User: The target is the YdhG-like domain-containing protein from Pseudomonas.

Target sequence: MITDARDAAKYVEYYSSIESPQVREAFCMLVGAISATKNYDCSPWTLGGLERSIGIFSASDGSCPFSFVSNHNWLLFYFRLPSFKTEHHSLKALSVEFGEVNEKPDGERTIKLRSVDDVRRLLRIINIF

Starting antibody Fv, each chain numbered sequentially: VH: EVQLVESGGGLVKPGGSLKLSCAASGFTFSKYLMSWVRQTPEKRLELVAHITASGSRTYYPDTVKGRFTISRDNAKNTLYLQMSSLKSEDTAMYYCTRDYKHLGVYEYWGQGTTLTVSS VL: DIVMTQSHKFMSTSVGDRVSITCKASQDILKFVAWYQQRPGQSPKLLIYSASLRYTGVPDRFTGSGSGTDFTFTISSVQAEDLAVYYCQQAFSLPLTFGGGTKLEIK

Predicted complex (target, then binder):
Amino acid sequence: MITDARDAAKYVEYYSSIESPQVREAFCMLVGAISATKNYDCSPWTLGGLERSIGIFSASDGSCPFSFVSNHNWLLFYFRLPSFKTEHHSLKALSVEFGEVNEKPDGERTIKLRSVDDVRRLLRIINIF
Amino acid sequence: EVQLVESGGGLVKPGGSLKLSCAASGFTFSKYLMSWVRQTPEKRLELVAHITASGSRTYYPDTVKGRFTISRDNAKNTLYLQMSSLKSEDTAMYYCTRDYKHLGVYEYWGQGTTLTVSS
Amino acid sequence: DIVMTQSHKFMSTSVGDRVSITCKASQDILKFVAWYQQRPGQSPKLLIYSASLRYTGVPDRFTGSGSGTDFTFTISSVQAEDLAVYYCQQAFSLPLTFGGGTKLEIK
């Protein structure tokens, strides 16, 4: 749910920075799907100077298990450390679905989303519904 | 540089009320989960309350639930703790804390403000 | 509530020694443990998070290990300024809870 009027302008800015029409659709589907659930809140989120970032915050404990960055031709989606409290996204399952899974030194993982189909696969893996 | 400065502590009789404030600077306050953590005279650390970045969700342990209210004013970069029905066991140093990357760990702590509840 | 137990309230050591402080959780908390240092008269400082990750600027002599229920914080070569109380804290579920602290005394 968008709860801060300053955030609305940021969503428009991030959407507008995307060049690919397929990625723009993916952005809207991802934001829409997260906003439709009671379990998470979306908010534009700048941490350490990271641009065009959106945090996906747990409504139950305020942690941030996921986030994503809008780029020109993909969304860079993060599985942040709090997401490991559940078992809905094994590294093996992610590699089968996305192929290009990057694991950071601190254990965070990233995938690139380039289409609504990528978002649908992601939403199934993280069991947001 | 990140700064958290607590104020409003003092001496209060049992059953009384007091409001603590924490002035935040050096960061985008509205993007951080904030908490109050207290340290008892026995040096035990206890989470007292937390509040999400937007202020939409709060949490209280059972020991203070119904008596304490955490709030924030993101326009003024200020965190608050309204305390009522105070008990002697609420006597502690109260710290304002900033969550690290929403991991449930406290990377910045203010200097603290002391609440003493005594008859 | 998850109880975090630090079995030693006090530990004595000498400069240059290796010291380990333990913390036990009352249930499996994966790696969701942080360690804090509180020097006399100061606020707590974050040293370790996620059981073994050093916070920015923390010297290499401070390390953490463990998973599940048993966690260890180690100072590889104690310095005089390491005189402090050390707390573990679980970050797995609310309420987030702390251990009782271990006071490190330097001989």
């Amino acid at each position: 749910m968008i709860t801060d009027a300053r955030d609305a302008a940021k969503y428009v800015e991030y959407y507008s920075s995307i060049e690919s029409p397929q990625v723009r659709e993916a952005f809207c589907m991802l934001v829409g799907a997260i906003s439709a659930t009671k379990n998470y809140d979306c908010s534009p989120w700048t941490l350490g100077g990271l641009e065009r970032s959106i945090g996906i915050f747990s409504a139950s404990d305020g942690s941030c298990p996921f986030s994503f960055v809008s780029n020109h031709n993909w969304l860079l989606f993060y599985f942040r450390l709090p997401s490991f409290k559940t078992e809905h996204h094994s590294l093996k399952a992610l590699s089968v679905e996305f192929g290009e899974v990057n694991e950071k030194p601190d254990g965070e993982r990233t995938i690139k989303l380039r289409s609504v189909d990528d978002v649908r696969r992601l939403l199934r893996i993280i069991n947001i519904f | 540089e990140v700064q958290l400065v607590e104020s409003g502590g003092g001496l209060v009789k049992p059953g009384g009320s007091l409001k603590l404030s924490c002035a935040a600077s050096g960061f985008t306050f509205s993007k951080y989960l904030m908490s109050w953590v207290r340290q008892t005279p026995e040096k035990r650390l206890e989470l007292v309350a937390h509040i999400t970045a937007s202020g939409s969700r709060t949490y209280y342990p059972d020991t203070v639930k119904g008596r304490f209210t955490i709030s924030r004013d993101n326009a003024k970069n200020t965190l608050y703790l309204q305390m009522s029905s105070l008990k002697s066991e609420d006597t502690a140093m109260y710290y304002c804390t900033r969550d690290y990357k929403h991991l449930g760990v406290y990377e910045y702590w203010g200097q603290g403000t002391t609440l003493t509840v005594s008859s | 509530d998850i109880v975090m137990t630090q079995s030693h309230k006090f530990m004595s050591t000498s400069v240059g020694d290796r010291v380990s402080i333990t913390c036990k959780a009352s249930q499996d908390i994966l790696k969701f443990v942080a360690w804090y240092q509180q020097r006399p008269g100061q606020s707590p400082k974050l040293l370790i998070y996620s059981a073994s990750l050093r916070y920015t600027g923390v010297p290499d002599r401070f390390t953490g290990s463990g998973s599940g229920t048993d966690f260890t914080f180690t100072i590889s070569s104690v310095q005089a300024e390491d005189l402090a109380v050390y707390y573990c804290q679980q970050a797995f579920s609310l309420p987030l809870t702390f251990g009782g602290g271990t006071k490190l005394e330097i001989k």

All structures and binding effects here are computed, and would take experiments to confirm. What does VH H102L with VL L53F/F92M do?

Model: It is predicted to be strongly deleterious. VH His102 originally sits against target Trp45, Phe57, Ser63 and Cys64, while VL Leu53 meets target Asp106 and VL Phe92 meets target Lys85. The mutant cannot be placed reliably, so blaming the lost histidine ring is only a guess. The starting Fv remains the working design.

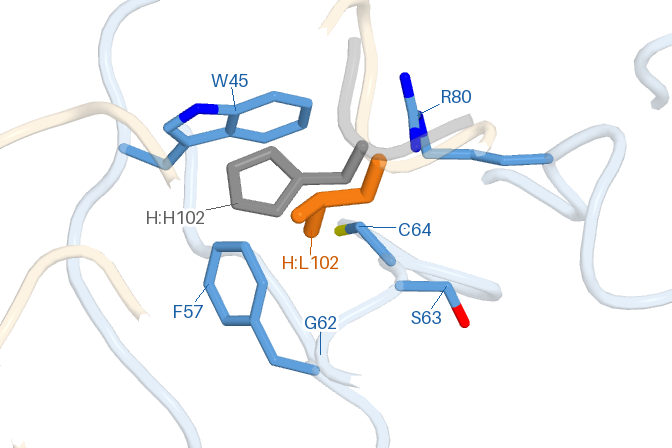
VH H102L overlaid on the earlier pose near target Trp45, Phe57 and Cys64, with the old side chain gray, the new one orange and the target blue. Throughout, dashed lines are the polar contacts of just the one model drawn; a bond that most other predictions lack is treated as absent in the text.

User: What about VH L33T/R57L?

Model: Predicted binding is much weaker. VH Leu33 rests on target Gly62, and VH Arg57 hydrogen-bonds to the backbone of target Ala59. Threonine offers less nonpolar surface and leucine's side chain cannot make that bond, though no dependable structure shows which matters.

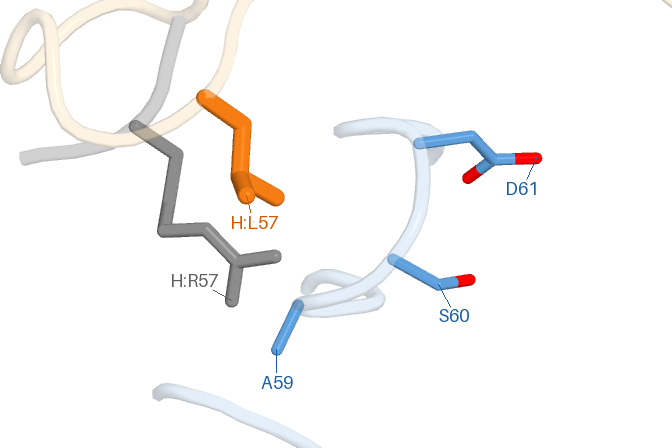
VH R57L beside target Ala59, Ser60 and Asp61.

User: And VH K31N/L33F with VL Y49V?

Model: This is a large predicted loss, with the binding geometry unresolved. Asparagine cannot keep the salt bridge from VH Lys31 to target Asp7, and phenylalanine may crowd target Gly62. VL Tyr49, in the framework, has no stable target contact to lose.

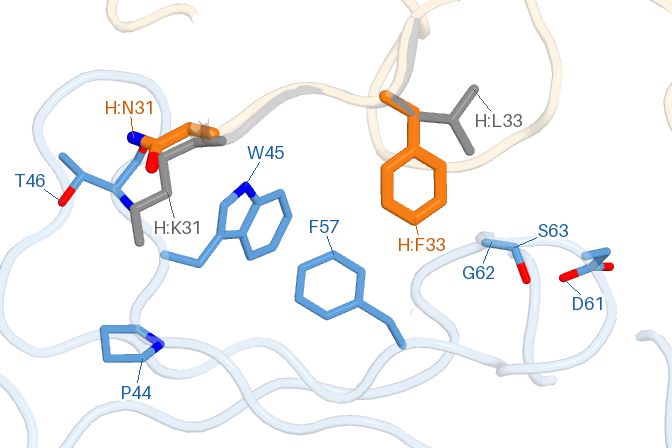
VH K31N/L33F superimposed on the earlier pose, near target Pro44, Trp45 and Gly62.

User: How does VH R57N with VL L94H fare?

Model: Predicted affinity falls sharply. Asparagine may be too short to reach target Ala59 as arginine does, and histidine puts a polar ring where VL Leu94 lies against target Asp61. The new contacts are too uncertain to test either idea.

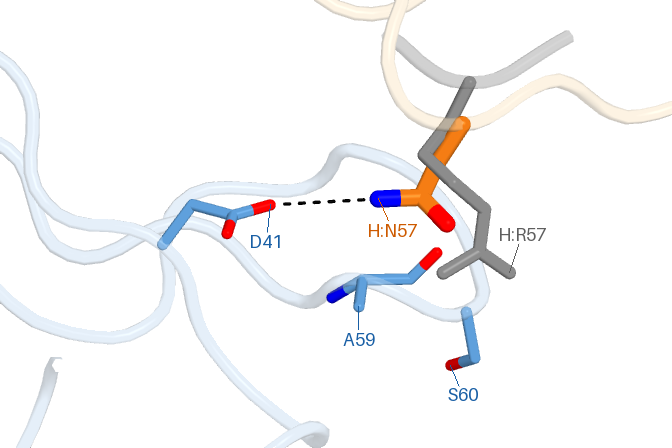
VH R57N with target Asp41, Ala59 and Ser60.

User: What happens with VH H102Q and VL L53K?

Model: The design is far less likely to bind, by the model, and has no convincing orientation. Glutamine can hydrogen-bond but lacks the ring that VH His102 sets against target Trp45 and Phe57. A lysine near target Asp106 looks complementary, yet any benefit fails to carry the pair.

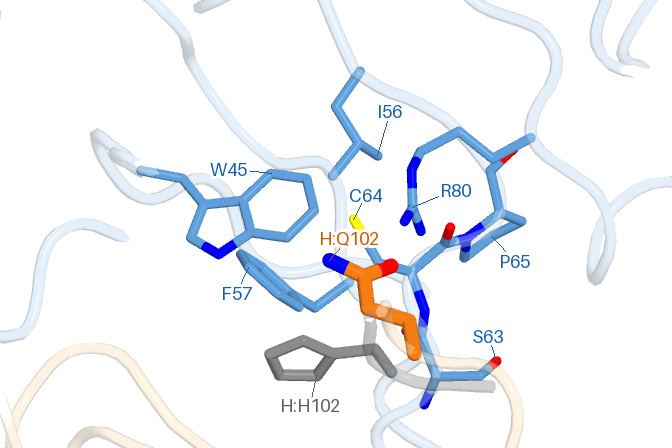
VH H102Q laid over the earlier pose, among target Trp45, Phe57 and Cys64.

User: What about VH S54E with VL F32Y/L94V?

Model: Predicted binding drops steeply. VH Ser54 has no lasting target contact, whereas VL Phe32 nestles against target Leu81, Pro82 and Lys85. An added hydroxyl may suit that patch poorly, and valine may fall short of target Asp61, but no trustworthy complex emerges to confirm this.

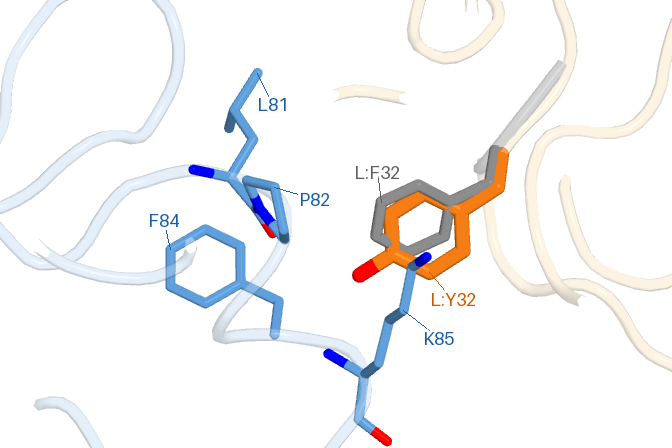
VL F32Y overlaid on the earlier pose beside target Leu81, Pro82 and Lys85.

User: And VH H102Q with VL L30R/Y49S?

Model: It is predicted to be highly deleterious, leaving the placement uncertain. VL Leu30 only grazes target Phe84 and Lys85, and VL Tyr49 has no regular partner on the target. Both designs containing VH Gln102 fare badly, which casts suspicion on losing the ring without isolating it.

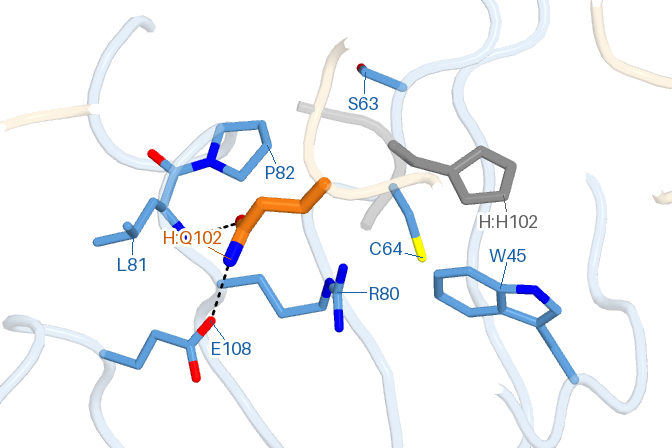
VH H102Q near target Trp45, Cys64 and Arg80.

User: What does VH S54V/H102F do?

Model: It gives a predicted gain and becomes the working design. VH Phe102 keeps histidine's packing partners and adds target Thr46, although the hydrogen bonds to the backbone of target Gly62 and Cys64 disappear. VH Arg57 gains a salt bridge to target Asp41. Since VH Val54 makes no persistent contact, a larger, less polar ring among the target's aromatics is the likelier explanation.

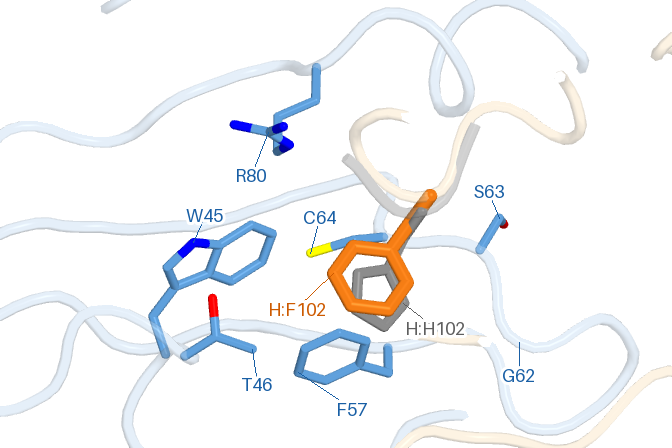
VH H102F with target Trp45, Thr46, Phe57 and Cys64.

User: From there, what about VH K31R/L103P?

Model: Predicted affinity falls a long way. VH Lys31 now just brushes target Thr46 and Leu47, while VH Leu103 lies against target Leu81 and Pro82. Proline could shrink that hydrophobic contact and distort CDR-H3, though the mutant's arrangement is unresolved.

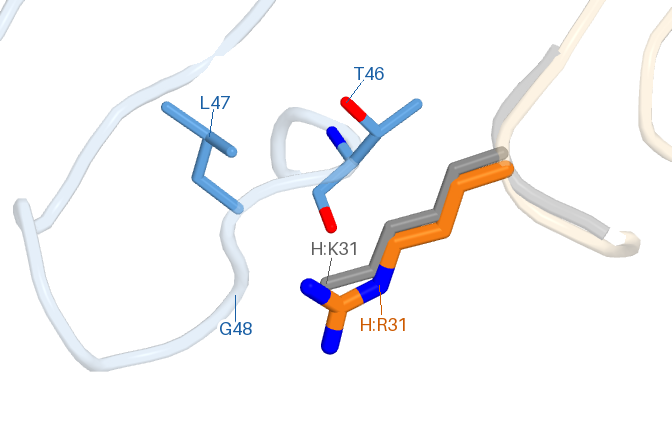
VH K31R superimposed on the earlier pose by target Thr46, Leu47 and Gly48.

User: How about VL F32V/L53K/F92H?

Model: This is a heavy predicted loss, without a reliable structure. Valine probably cannot span target Leu81, Pro82 and Lys85 as VL Phe32 does. The other mutations put polar side chains where nonpolar ones meet target Asp106 and Lys85, and may also contribute.

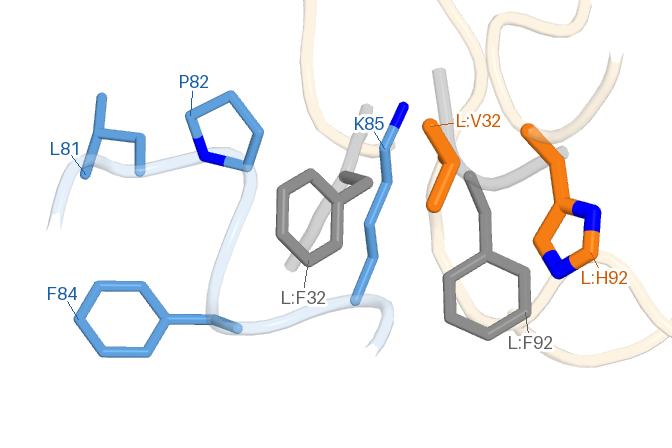
VL F32V/F92H beside target Leu81, Pro82 and Lys85.

User: And VH G104L/V105I with VL L53R?

Model: Predicted binding is much stronger, and all three enter the working design. VH Leu104 reaches target Asp61 and Ser63, where glycine offers no side chain. VL Arg53 keeps leucine's contact with target Asp106 and adds hydrogen bonds to the backbone of target Pro105 and Asp106. VH Ile105, like valine, has no consistent contact. Elsewhere, VH His50 gains a hydrogen bond to the backbone of target Asp61. Both the added packing and the new bonds plausibly help.

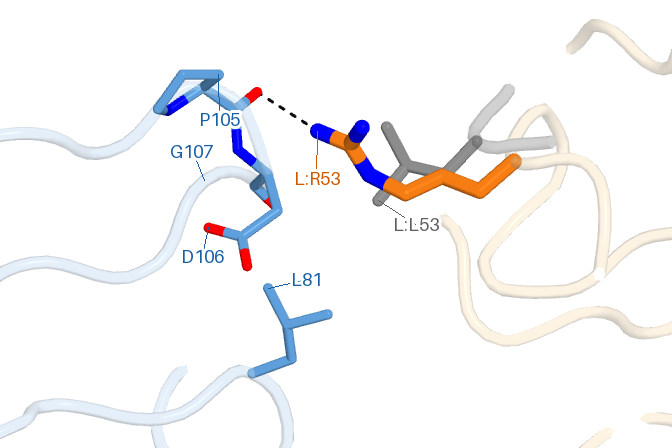
VL L53R with target Pro105 and Asp106.

User: What follows from VH L33I with VL R53L/F92M?

Model: Predicted affinity rises, making this the working design. VH Ile33 still rests on target Gly62, and VL Met92 preserves the packing and backbone hydrogen bond with target Lys85. VL Leu53 gives up arginine's hydrogen bonds, so those appear dispensable. In CDR-H2, VH Thr52, Ala53 and Val54 gain contacts with target Gly62, Trp45 and Ser43 respectively, while VH Ser56, Arg57 and Tyr59 lose some packing. That resettling may explain the gain.

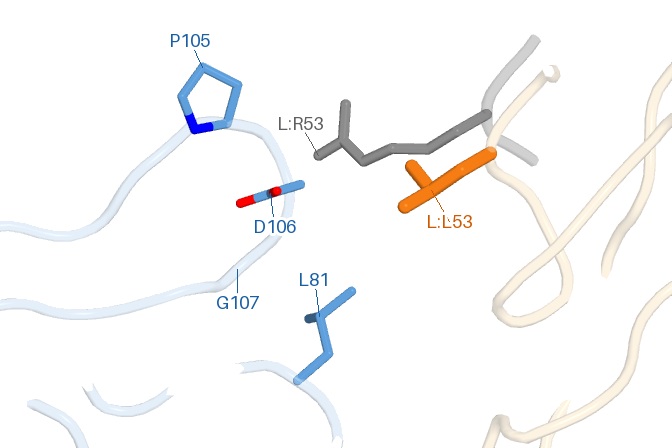
VL R53L near target Leu81, Pro105 and Asp106.

User: What about VH I33L/L104G with VL M92F?

Model: These reversions are predicted to be strongly deleterious. VH Leu33 and VL Phe92 keep the same partners, but VH Gly104 loses target Asp61 and Ser63, and VH His50 loses its hydrogen bond. This suggests VH Leu104 matters, although it never changes alone.

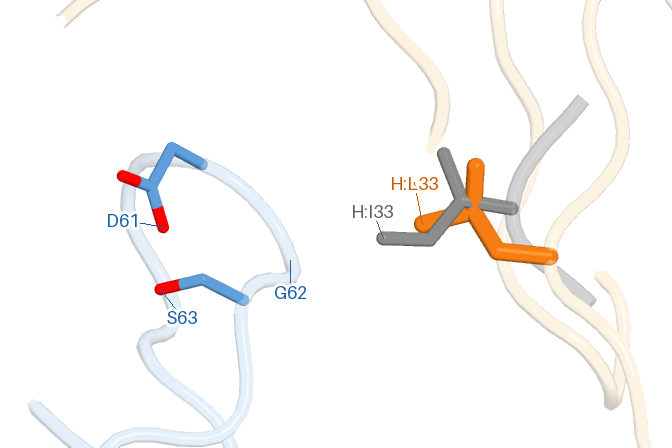
VH I33L beside target Asp61, Gly62 and Ser63.

User: And VH H50K with VL F32W?

Model: By the model, this is much less likely to bind. VH Lys50 retains the bond to the backbone of target Asp61. VL Trp32 trades target Pro82 for Phe84, and VH Val54 loses target Ser43 and Phe57. New hydrogen bonds form elsewhere, but the substitutions may nudge the Fv out of its close fit.

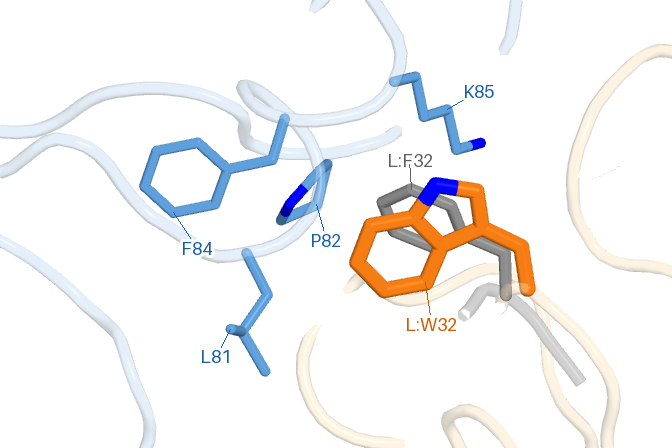
VL F32W with target Leu81, Pro82, Phe84 and Lys85.

User: What does VH F102Y/L103S with VL F32L do?

Model: It brings a large predicted loss. VH Tyr102 keeps phenylalanine's contacts, but VH Ser103 loses target Leu81 and scarcely reaches Pro82, while VL Leu32 holds only target Lys85. Uncovering that hydrophobic patch from both chains is the likely cause.

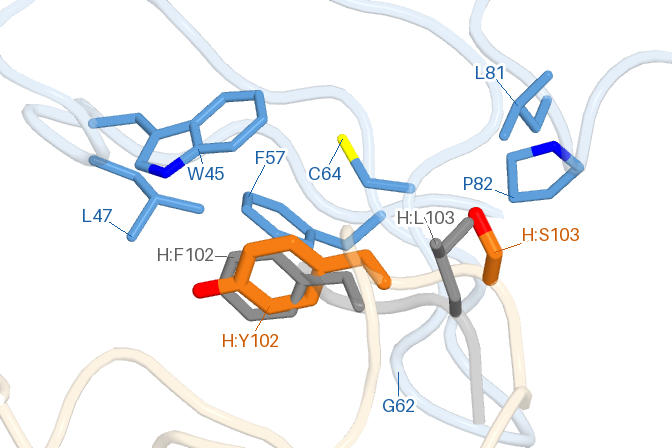
VH F102Y/L103S among target Trp45, Phe57, Leu81 and Pro82.

User: Which design is best overall, and what does this target want?

Model: The best carries VH L33I/S54V/H102F/G104L/V105I and VL F92M, with predicted binding far stronger than at the start.

Its sequence: VH: EVQLVESGGGLVKPGGSLKLSCAASGFTFSKYIMSWVRQTPEKRLELVAHITAVGSRTYYPDTVKGRFTISRDNAKNTLYLQMSSLKSEDTAMYYCTRDYKFLLIYEYWGQGTTLTVSS VL: DIVMTQSHKFMSTSVGDRVSITCKASQDILKFVAWYQQRPGQSPKLLIYSASLRYTGVPDRFTGSGSGTDFTFTISSVQAEDLAVYYCQQAMSLPLTFGGGTKLEIK

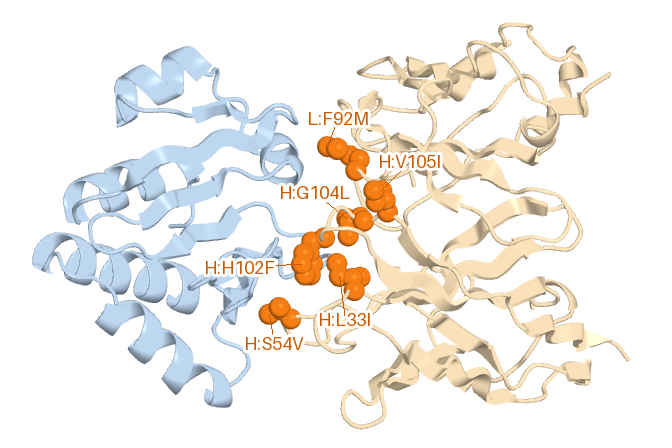
The final complex, with the target pale blue, the binder pale orange and side chains that differ from the start as orange spheres.

The predictions favor phenylalanine at VH 102 against target Trp45, Leu47 and Phe57, with valine at VH 54 alongside. VH Leu103 and VL Phe32 cover the helical patch at target Leu81 and Pro82, and VL Met92 meets target Lys85. The target loop from Asp61 to Ser63 suits aliphatic side chains at VH 33, VH 104 and VL 94. Polar anchors come from VH His50, bonded to that loop's backbone, and VH Arg57, paired with target Asp41.

Because the mutations come in groups, what to avoid is inferred. The predictions disfavor designs that remove the ring at VH 102, replace VH Arg57, return VH 104 to glycine, put serine or proline at VH 103, or make VL Phe32 larger or smaller.